# Antibody Fv variants against a streptococcal HIRAN domain-containing protein

The target, a HIRAN domain-containing protein from Streptococcus: MKEIYKTFTSVAGTEHRKKNAEKVYDLVSSNTTDMHTDKVRFELEPENKYDKYAIEIYIYDIFVGYVPRRGLRKLRSMLHSEKYICKLTADIDFFEDEPNFIVHFTFYEKQ

The starting Fv, with heavy (HC) and light (LC) chains each numbered sequentially: VH: EVQLVESGGGLVQPGRSLRLSCTASGFDFEIYEMSWVRQAPGKGLEWVAEIDNEQSLYHTEYAESVKGRFTISRDDSKSIVYLQMNSLRTEDTALYYCTRMGQGETKKGLTFAEFMDVWGKGTTVTVSS VL: DIQMTQSPSSVSASVGDRVTITCRASQSIDDFLNWYQQKPGKAPKLLIYAADNLESGVPSRFSGSGSGTDFTLTISSLQPEDFASYFCQQLDDEPYTFGGGTKVEME

Computed backbone of the complex, before any changes:
């Protein structure tokens, strides 16, 4: 399949689920040498009363937060579209001594 | 009926402060991003500030022209947005609108769009010696 | 900040005329552009969102087009109630800047 678009973002809201973030950090550190994983998926959250286009991020099937609402309208729109297949990976680093999850999105046309 | 009503405008001298209020009704206020937009007499629209909902940690942004002088805040229990305006200048003279950020679907490649779908009638701020 | 350059600043037109208003963004904003109408003494009213989607209740004589940096609002046959000011606004990134406006006035 031909790659047509790619981008990345840090996951938003990880500070509201710090125990989940720590568990994911431990799992990635225990299962990798480079703090990189392909065990990443998203889910649409249409019943979210604050943002009916909210997009949840899971790493190792653990909820870690959201795709940010701001500055990423193209990404969010493409994730809601049935025209594309999207592959997700994540890198883990630190920001202000907290785990930071950087998710990479790679889109392919669906035919 | 969805409604936004601004208040607190008036005539003030440069360097003074003023606090605007915007009372919302007819919708679930706490879930919406809210903004202030101003319009100087005979001029165009200028986005001033925004405040997002609790899920977004009440994230705020400001136009460069007001940053450091104006503070947007909200009280979800009262359905009110505030604009605290400090160190007012003559160029702050304008009609100030409160707005709500709506979301909708598109027919093309985008699955959603955002737009200011509800506006109040505005409150006038005049800064003059 | 994303700058929005709107033209013309004013246009004199008669009922029945085709009126075209343009906005140009200083960088690509994809389709994240809205159009508002403002009648004298009134608050702005949403006409078109995401470049070419008409808001509910907006007459079909209004249409929008464009993507990326260049956008157009068209009124196919001007009506008496269409004499107003028109503003574009980008919603790609904060600050959500407006164009300078276009006043459509009776010739």
């Amino acid at each position: 399949m031909k790659e047509i678009y790619k981008t990345f973002t840090s996951v938003a809201g990880t500070e509201h689920r710090k125990k989940n973030a720590e568990k994911v950090y431990d799992l990635v550190s225990s299962n990798t040498t480079d703090m990189h994983t392909d065990k990443v998926r998203f889910e649409l959250e249409p019943e979210n009363k604050y943002d009916k286009y909210a997009i949840e991020i899971y790493i190792y099937d653990i909820f870690v937060g959201y795709v940010p609402r701001r500055g990423l309208r193209k990404l969010r729109s493409m994730l809601h579209s049935e025209k594309y297949i999207c592959k997700l990976t994540a890198d883990i680093d630190f920001f202000e001594d907290e785990p930071n999850f950087i998710v990479h999105f790679t889109f392919y046309e669906k035919q | 009926e969805v409604q936004l009503v601004e208040s607190g405008g008036g005539l003030v001298q440069p360097g003074r402060s003023l606090r605007l209020s915007c009372t919302a009704s007819g919708f679930d206020f706490e879930i919406y991003e809210m903004s202030w937009v101003r319009q100087a007499p005979g001029k165009g629209l200028e986005w001033v500030a925004e405040i997002d909902n609790e899920q977004s940690l009440y994230h705020t942004e400001y136009a460069e022209s007001v940053k450091g002088r104006f503070t947007i805040s909200r009280d979800d229990s009262k359905s009110i947005v505030y604009l605290q305006m400090n160190s007012l200048r003559t160029e702050d003279t304008a009609l100030y609108y409160c707005t709500r950020m709506g979301q909708g679907e598109t027919k093309k490649g985008l699955t959603f769009a955002e737009f200011m779908d509800v506006w109040g009638k505005g409150t006038t701020v005049t800064v003059s010696s | 900040d994303i700058q929005m350059t709107q033209s013309p600043s004013s246009v004199s037109a008669s009922v029945g005329d085709r009126v075209t208003i343009t906005c140009r963004a200083s960088q690509s904003i994809d389709d994240f552009l809205n159009w508002y109408q403002q009648k004298p003494g009134k608050a702005p009213k949403l006409l078109i969102y995401a470049a070419d989607n008409l808001e509910s209740g907006v007459p079909s004589r209004f249409s929008g087009s464009g993507s990326g940096t260049d956008f157009t609002l068209t009124i196919s046959s001007l009506q008496p109630e269409d004499f107003a000011s028109y503003f574009c606004q980008q919603l790609d990134d904060e600050p959500y800047t407006f164009g300078g406006g276009t006043k459509v006035e009776m010739e």

All structures were computed, and each mutation's effect came from comparing predicted interfaces rather than from measurement.

## Variant 1: HC L57E

HC L57E, in CDR-H2, was predicted to strengthen binding. The leucine had rested against target H16, whereas the glutamate formed a hydrogen bond with it. That polar pairing apparently outweighed the like charge of nearby target E15 and the loss of a hydrogen bond from HC Q55 to target N48. This variant became the parent.

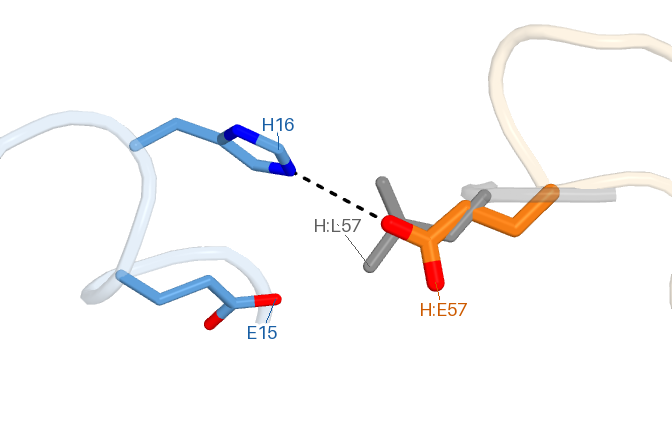
HC L57E with target E15 and H16, showing the old side chain in gray, the new one in orange and target residues in blue. Here and below, any dashes link polar atoms that lie close in one sampled model; the text goes by what most predictions agree on, which may be fewer bonds.

## Variant 2: HC Q103K

The CDR-H3 mutation HC Q103K was expected to give a weaker binder. Glutamine had hydrogen-bonded to target D51 and K52 while lying against K52 and Y53. The lysine variant could not be placed reliably, so its contacts offered no explanation. A neighboring aspartate was evidently not enough to make a positive charge favorable, and the parent kept HC Q103.

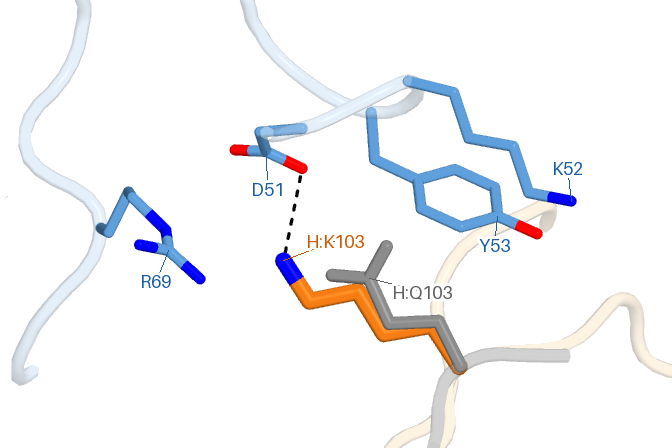
HC Q103K with target D51, K52, Y53 and R69.

## Variant 3: HC S56Y

HC S56Y, in CDR-H2, was predicted to strengthen binding greatly. The small serine had only grazed target R69. Tyrosine reached across target loop residues D51, P68 and R69 and hydrogen-bonded to D51, suggesting that it filled unused space while supplying a polar partner.

Elsewhere, HC E30 regained a salt bridge to target K49, and HC Q55 its hydrogen bond to target N48. HC E33 switched its salt bridge from target R70 to R73, and HC E50 lost its bridge to R70. The mutation joined HC L57E in the parent.

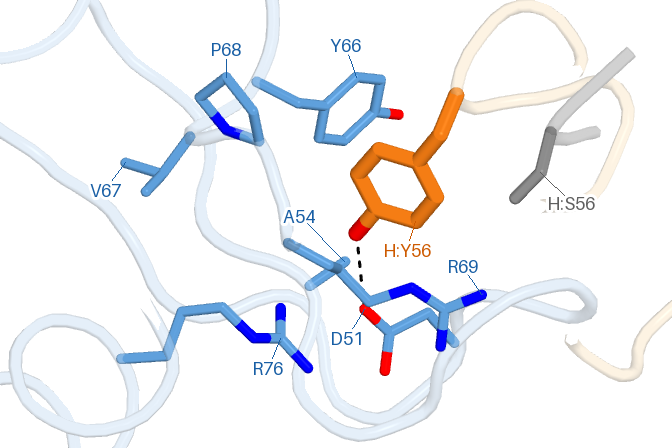
HC S56Y among target residues including D51, P68 and R69.

## Variant 4: HC Q55F

With HC Q55F, also in CDR-H2, predicted binding stayed about the same. Glutamine had hydrogen-bonded to target N48 and leaned on target Y50 and Y66. Phenylalanine kept the contact with those tyrosines but met N48 through packing alone. The ring may have made up for the missing bond, although contacts also changed elsewhere. The mutation was not carried forward.

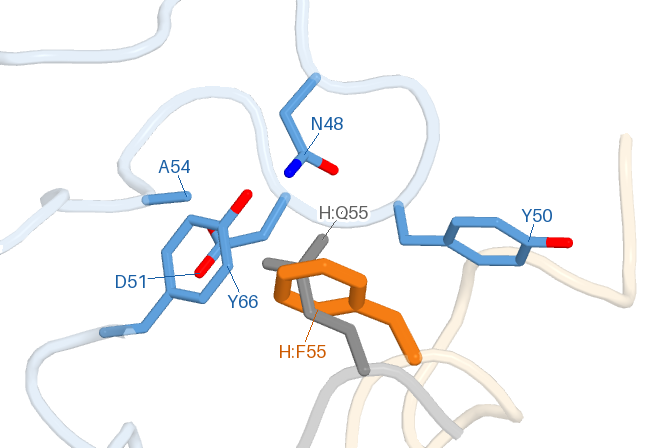
HC Q55F beside target residues including N48, Y50 and Y66.

## Variant 5: HC F112W

HC F112W, in CDR-H3, was predicted to weaken binding. Phenylalanine had sat against target Y53 and the helical residues R76, S77 and H80. Tryptophan exchanged the S77 contact for one with R73, and among several rearranged salt bridges, the one from HC E114 to target R76 disappeared. The larger ring may have disturbed this charged neighborhood. The parent was left as it was.

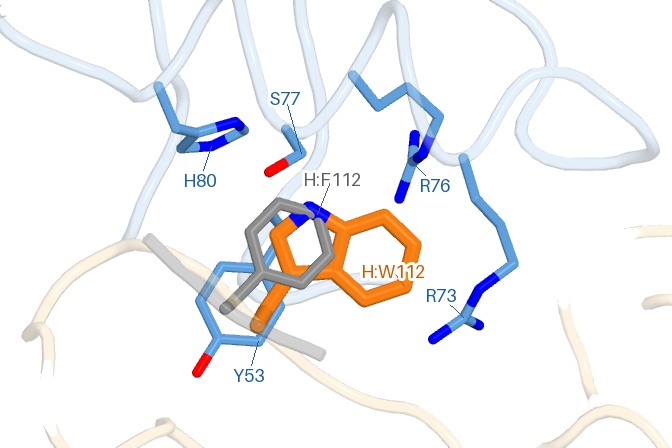
HC F112W with target Y53, R73, R76, S77 and H80.

## Variant 6: HC Y56L

The variant carrying HC Y56L was expected to be a much weaker binder. Leucine is hydrophobic, but it has neither the flat ring that had lain against target P68 and R69 nor a hydroxyl to offer target D51. The modelled complex was too uncertain to show what leucine did instead, and tyrosine stayed.

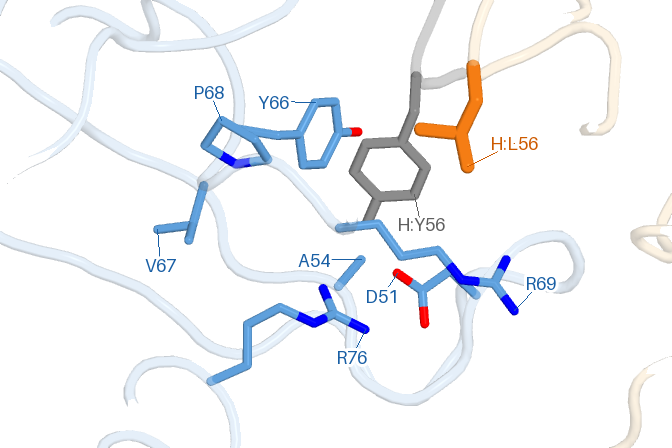
HC Y56L near target residues including D51, P68 and R69.

## Variant 7: HC Y56F

HC Y56F, which removed only the tyrosine hydroxyl, was predicted to weaken binding sharply. The ring still touched target D51 and R69, but the hydrogen bond to D51 and the contact with P68 were gone. Contacts around target R70 were also reshuffled, with new salt bridges that did not offset the loss. So large an effect from so small a change suggested that the hydroxyl was central to the tyrosine's contribution. The parent retained HC Y56.

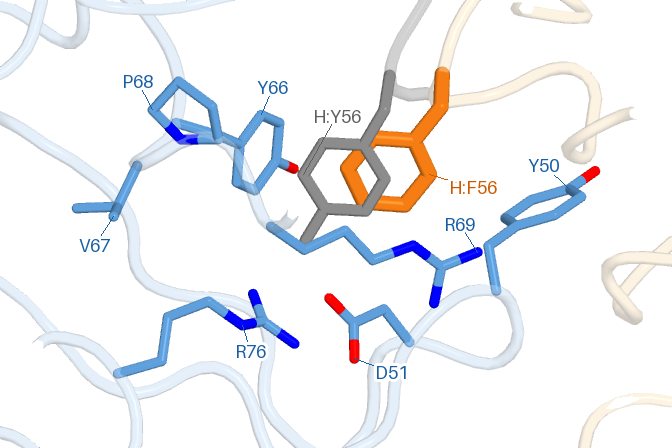
HC Y56F and surrounding target residues, including D51, P68 and R69.

## Variant 8: HC Y56I

Predicted binding was far weaker with HC Y56I. Isoleucine is shorter than tyrosine and branches near the backbone, and its side chain cannot hydrogen-bond to target D51. No dependable binding arrangement emerged, so the cause remained an inference: as with leucine, nonpolar bulk seemed a poor substitute. The variant was set aside.

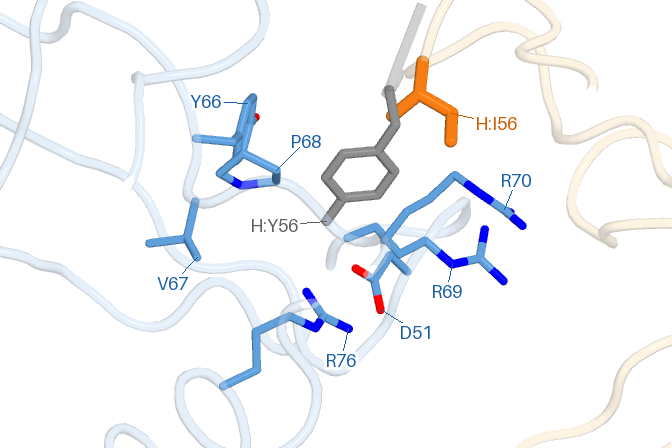
HC Y56I with target residues including D51, P68, R69 and R70.

## Variant 9: LC D92L

LC D92L, in CDR-L3, was expected to yield a much stronger binder. Aspartate had made only glancing contact with target K74, and leucine merely brushed target R73 and K74, so direct contacts did not explain the gain.

Nearby, LC E94 acquired a salt bridge to target R73, while HC F112 and HC E114 lost some packing against the same helix. The effect may therefore have been indirect, and it showed that an acidic residue near a basic patch is not automatically the favored choice. The mutation was added to the parent alongside HC L57E and HC S56Y.

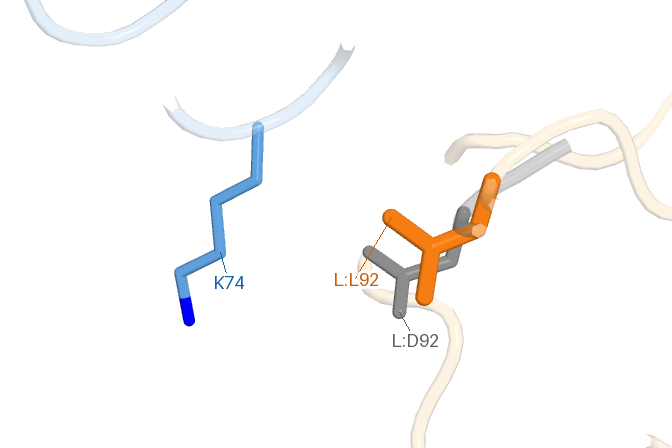
LC D92L next to target K74.

## Variant 10: HC N53D

In CDR-H2, HC N53D was predicted to weaken binding. Asparagine had hydrogen-bonded to the backbone of target Y50. Aspartate stayed against Y50 but lost that bond, while both it and HC E33 gained salt bridges to target R69.

An amide can donate a hydrogen bond to a backbone carbonyl, and a carboxylate cannot. That bond was probably worth more than extra charge near R69, which already paired with HC D52 and HC E114. The asparagine was kept.

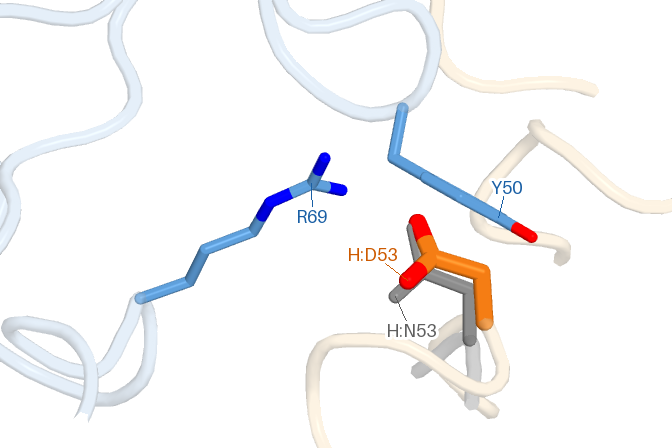
HC N53D with target Y50 and R69.

## Variant 11: HC Q55Y

HC Q55Y left predicted binding essentially unchanged. In place of the glutamine's hydrogen bond to target N48, tyrosine bonded to target E45 and, through its own backbone, to target Y66. It also lay against target N48, Y50, A54 and Y66. These broader contacts brought no clear benefit, which, together with the phenylalanine result, suggested a tolerant position. The parent kept its glutamine.

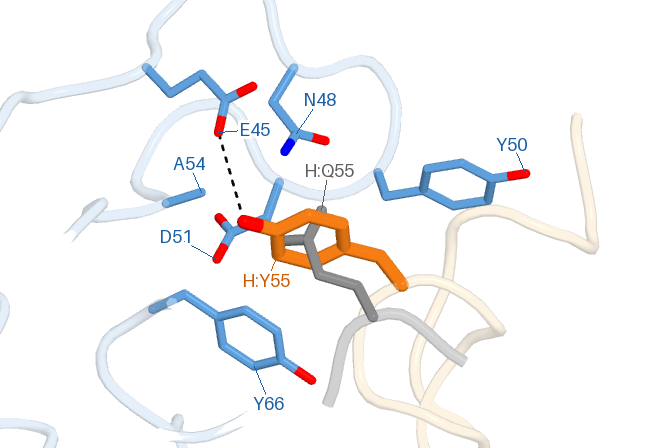
HC Q55Y among target residues including E45, N48, Y50 and Y66.

## Variant 12: HC F112W

HC F112W, now made in the parent containing LC D92L, was again expected to give a weaker binder. Tryptophan preserved the phenylalanine's contacts with target Y53, R76 and H80 and added R73. As in variant 5, however, the salt bridges from HC E33 to target R73 and from HC E114 to target R76 were lost. The recurrence supported the idea that the bulkier ring interfered with neighboring charge pairs. The mutation was dropped.

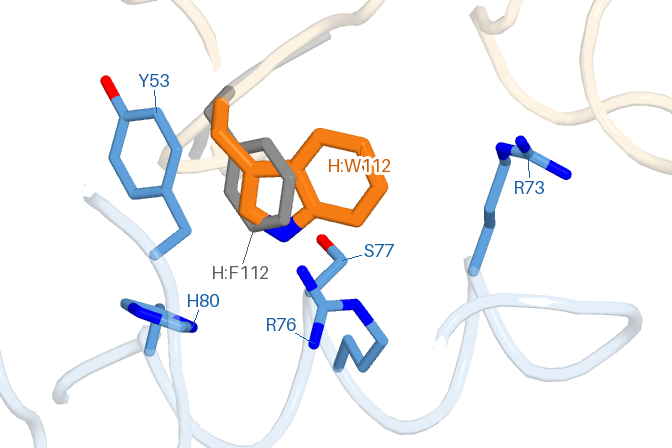
HC F112W alongside target Y53, R73, R76, S77 and H80.

## Variant 13: HC Y56D

HC Y56D was predicted to weaken binding severely. Aspartate formed a salt bridge with target R69 but gave up the tyrosine's contacts with target D51 and P68. The Fv also moved on the target, losing the salt bridges from HC E30 to target K49 and from HC D52 to target R69. A short acid apparently could not stand in for the ring and hydroxyl, and it may have been repelled by D51. The parent was unchanged.

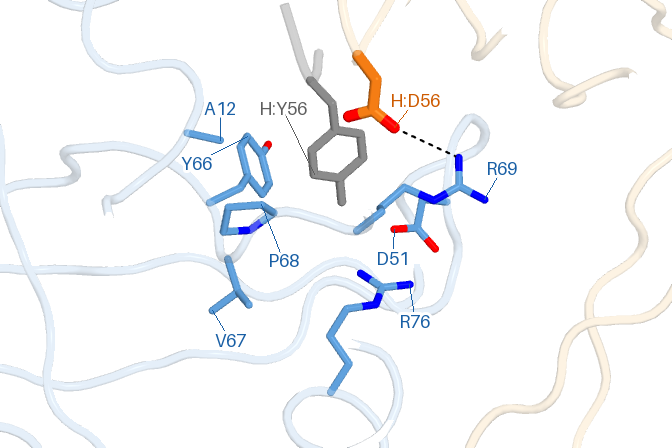
HC Y56D with nearby target residues, including D51, P68 and R69.

## Variant 14: LC L91I

The CDR-L3 variant LC L91I was expected to bind about as well as the parent. Leucine had rested on target R73, whereas isoleucine only skimmed it, and LC Y96 also lost its packing against that arginine. This packing seemed to matter little, perhaps because R73 was held mainly by polar partners. The mutation was not adopted.

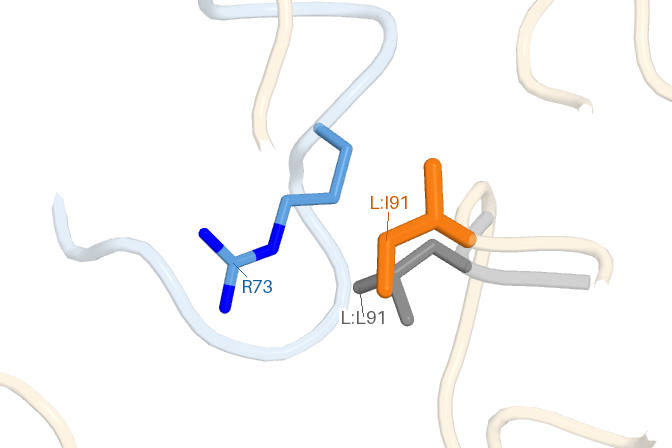
LC L91I beside target R73.

## The design with HC S56Y, HC L57E and LC D92L

Variant 9 was the best design overall and was predicted to bind far more strongly than the starting Fv.

Its sequence: VH: EVQLVESGGGLVQPGRSLRLSCTASGFDFEIYEMSWVRQAPGKGLEWVAEIDNEQYEYHTEYAESVKGRFTISRDDSKSIVYLQMNSLRTEDTALYYCTRMGQGETKKGLTFAEFMDVWGKGTTVTVSS VL: DIQMTQSPSSVSASVGDRVTITCRASQSIDDFLNWYQQKPGKAPKLLIYAADNLESGVPSRFSGSGSGTDFTLTISSLQPEDFASYFCQQLLDEPYTFGGGTKVEME

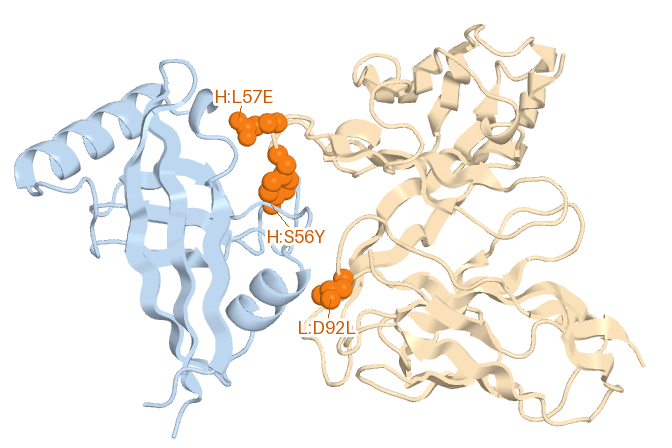
The whole final complex, with the target in pale blue, the Fv in pale orange and side chains that differ from the start as orange spheres.

## What this target wants from a binder

The clearest predicted preference was for tyrosine at HC 56, lying against target P68 and R69 and hydrogen-bonding to target D51. Serine, phenylalanine, leucine, isoleucine and aspartate all fared far worse, suggesting that both the ring's reach and its hydroxyl were needed. The predictions also strongly favored leucine over aspartate at LC 92, for unclear reasons, and favored glutamate over leucine at HC 57, which in the final model bonded to the backbone of target G13.

The target's basic surface was met by acidic side chains. In the final model, HC E30 paired with target K49, HC D52 with R69, HC E61 with R70, HC E33 and LC E94 with R73, and LC D30 with K74, while HC E114 bridged R69, R73 and R76. These antibody positions were not mutated, so their individual importance remained untested.

Around that network, the predictions favored neutral amides at HC 53 and HC 103, for the target's Y50 backbone and D51, and phenylalanine at HC 112, against target Y53, R76 and H80. Aromatic rings at HC 55 and isoleucine at LC 91 were tolerated without gain. The predictions argued against replacing HC Y56, enlarging HC F112 to tryptophan, or trading the hydrogen-bonding amides of HC N53 and HC Q103 for charges simply because an opposite charge lay nearby.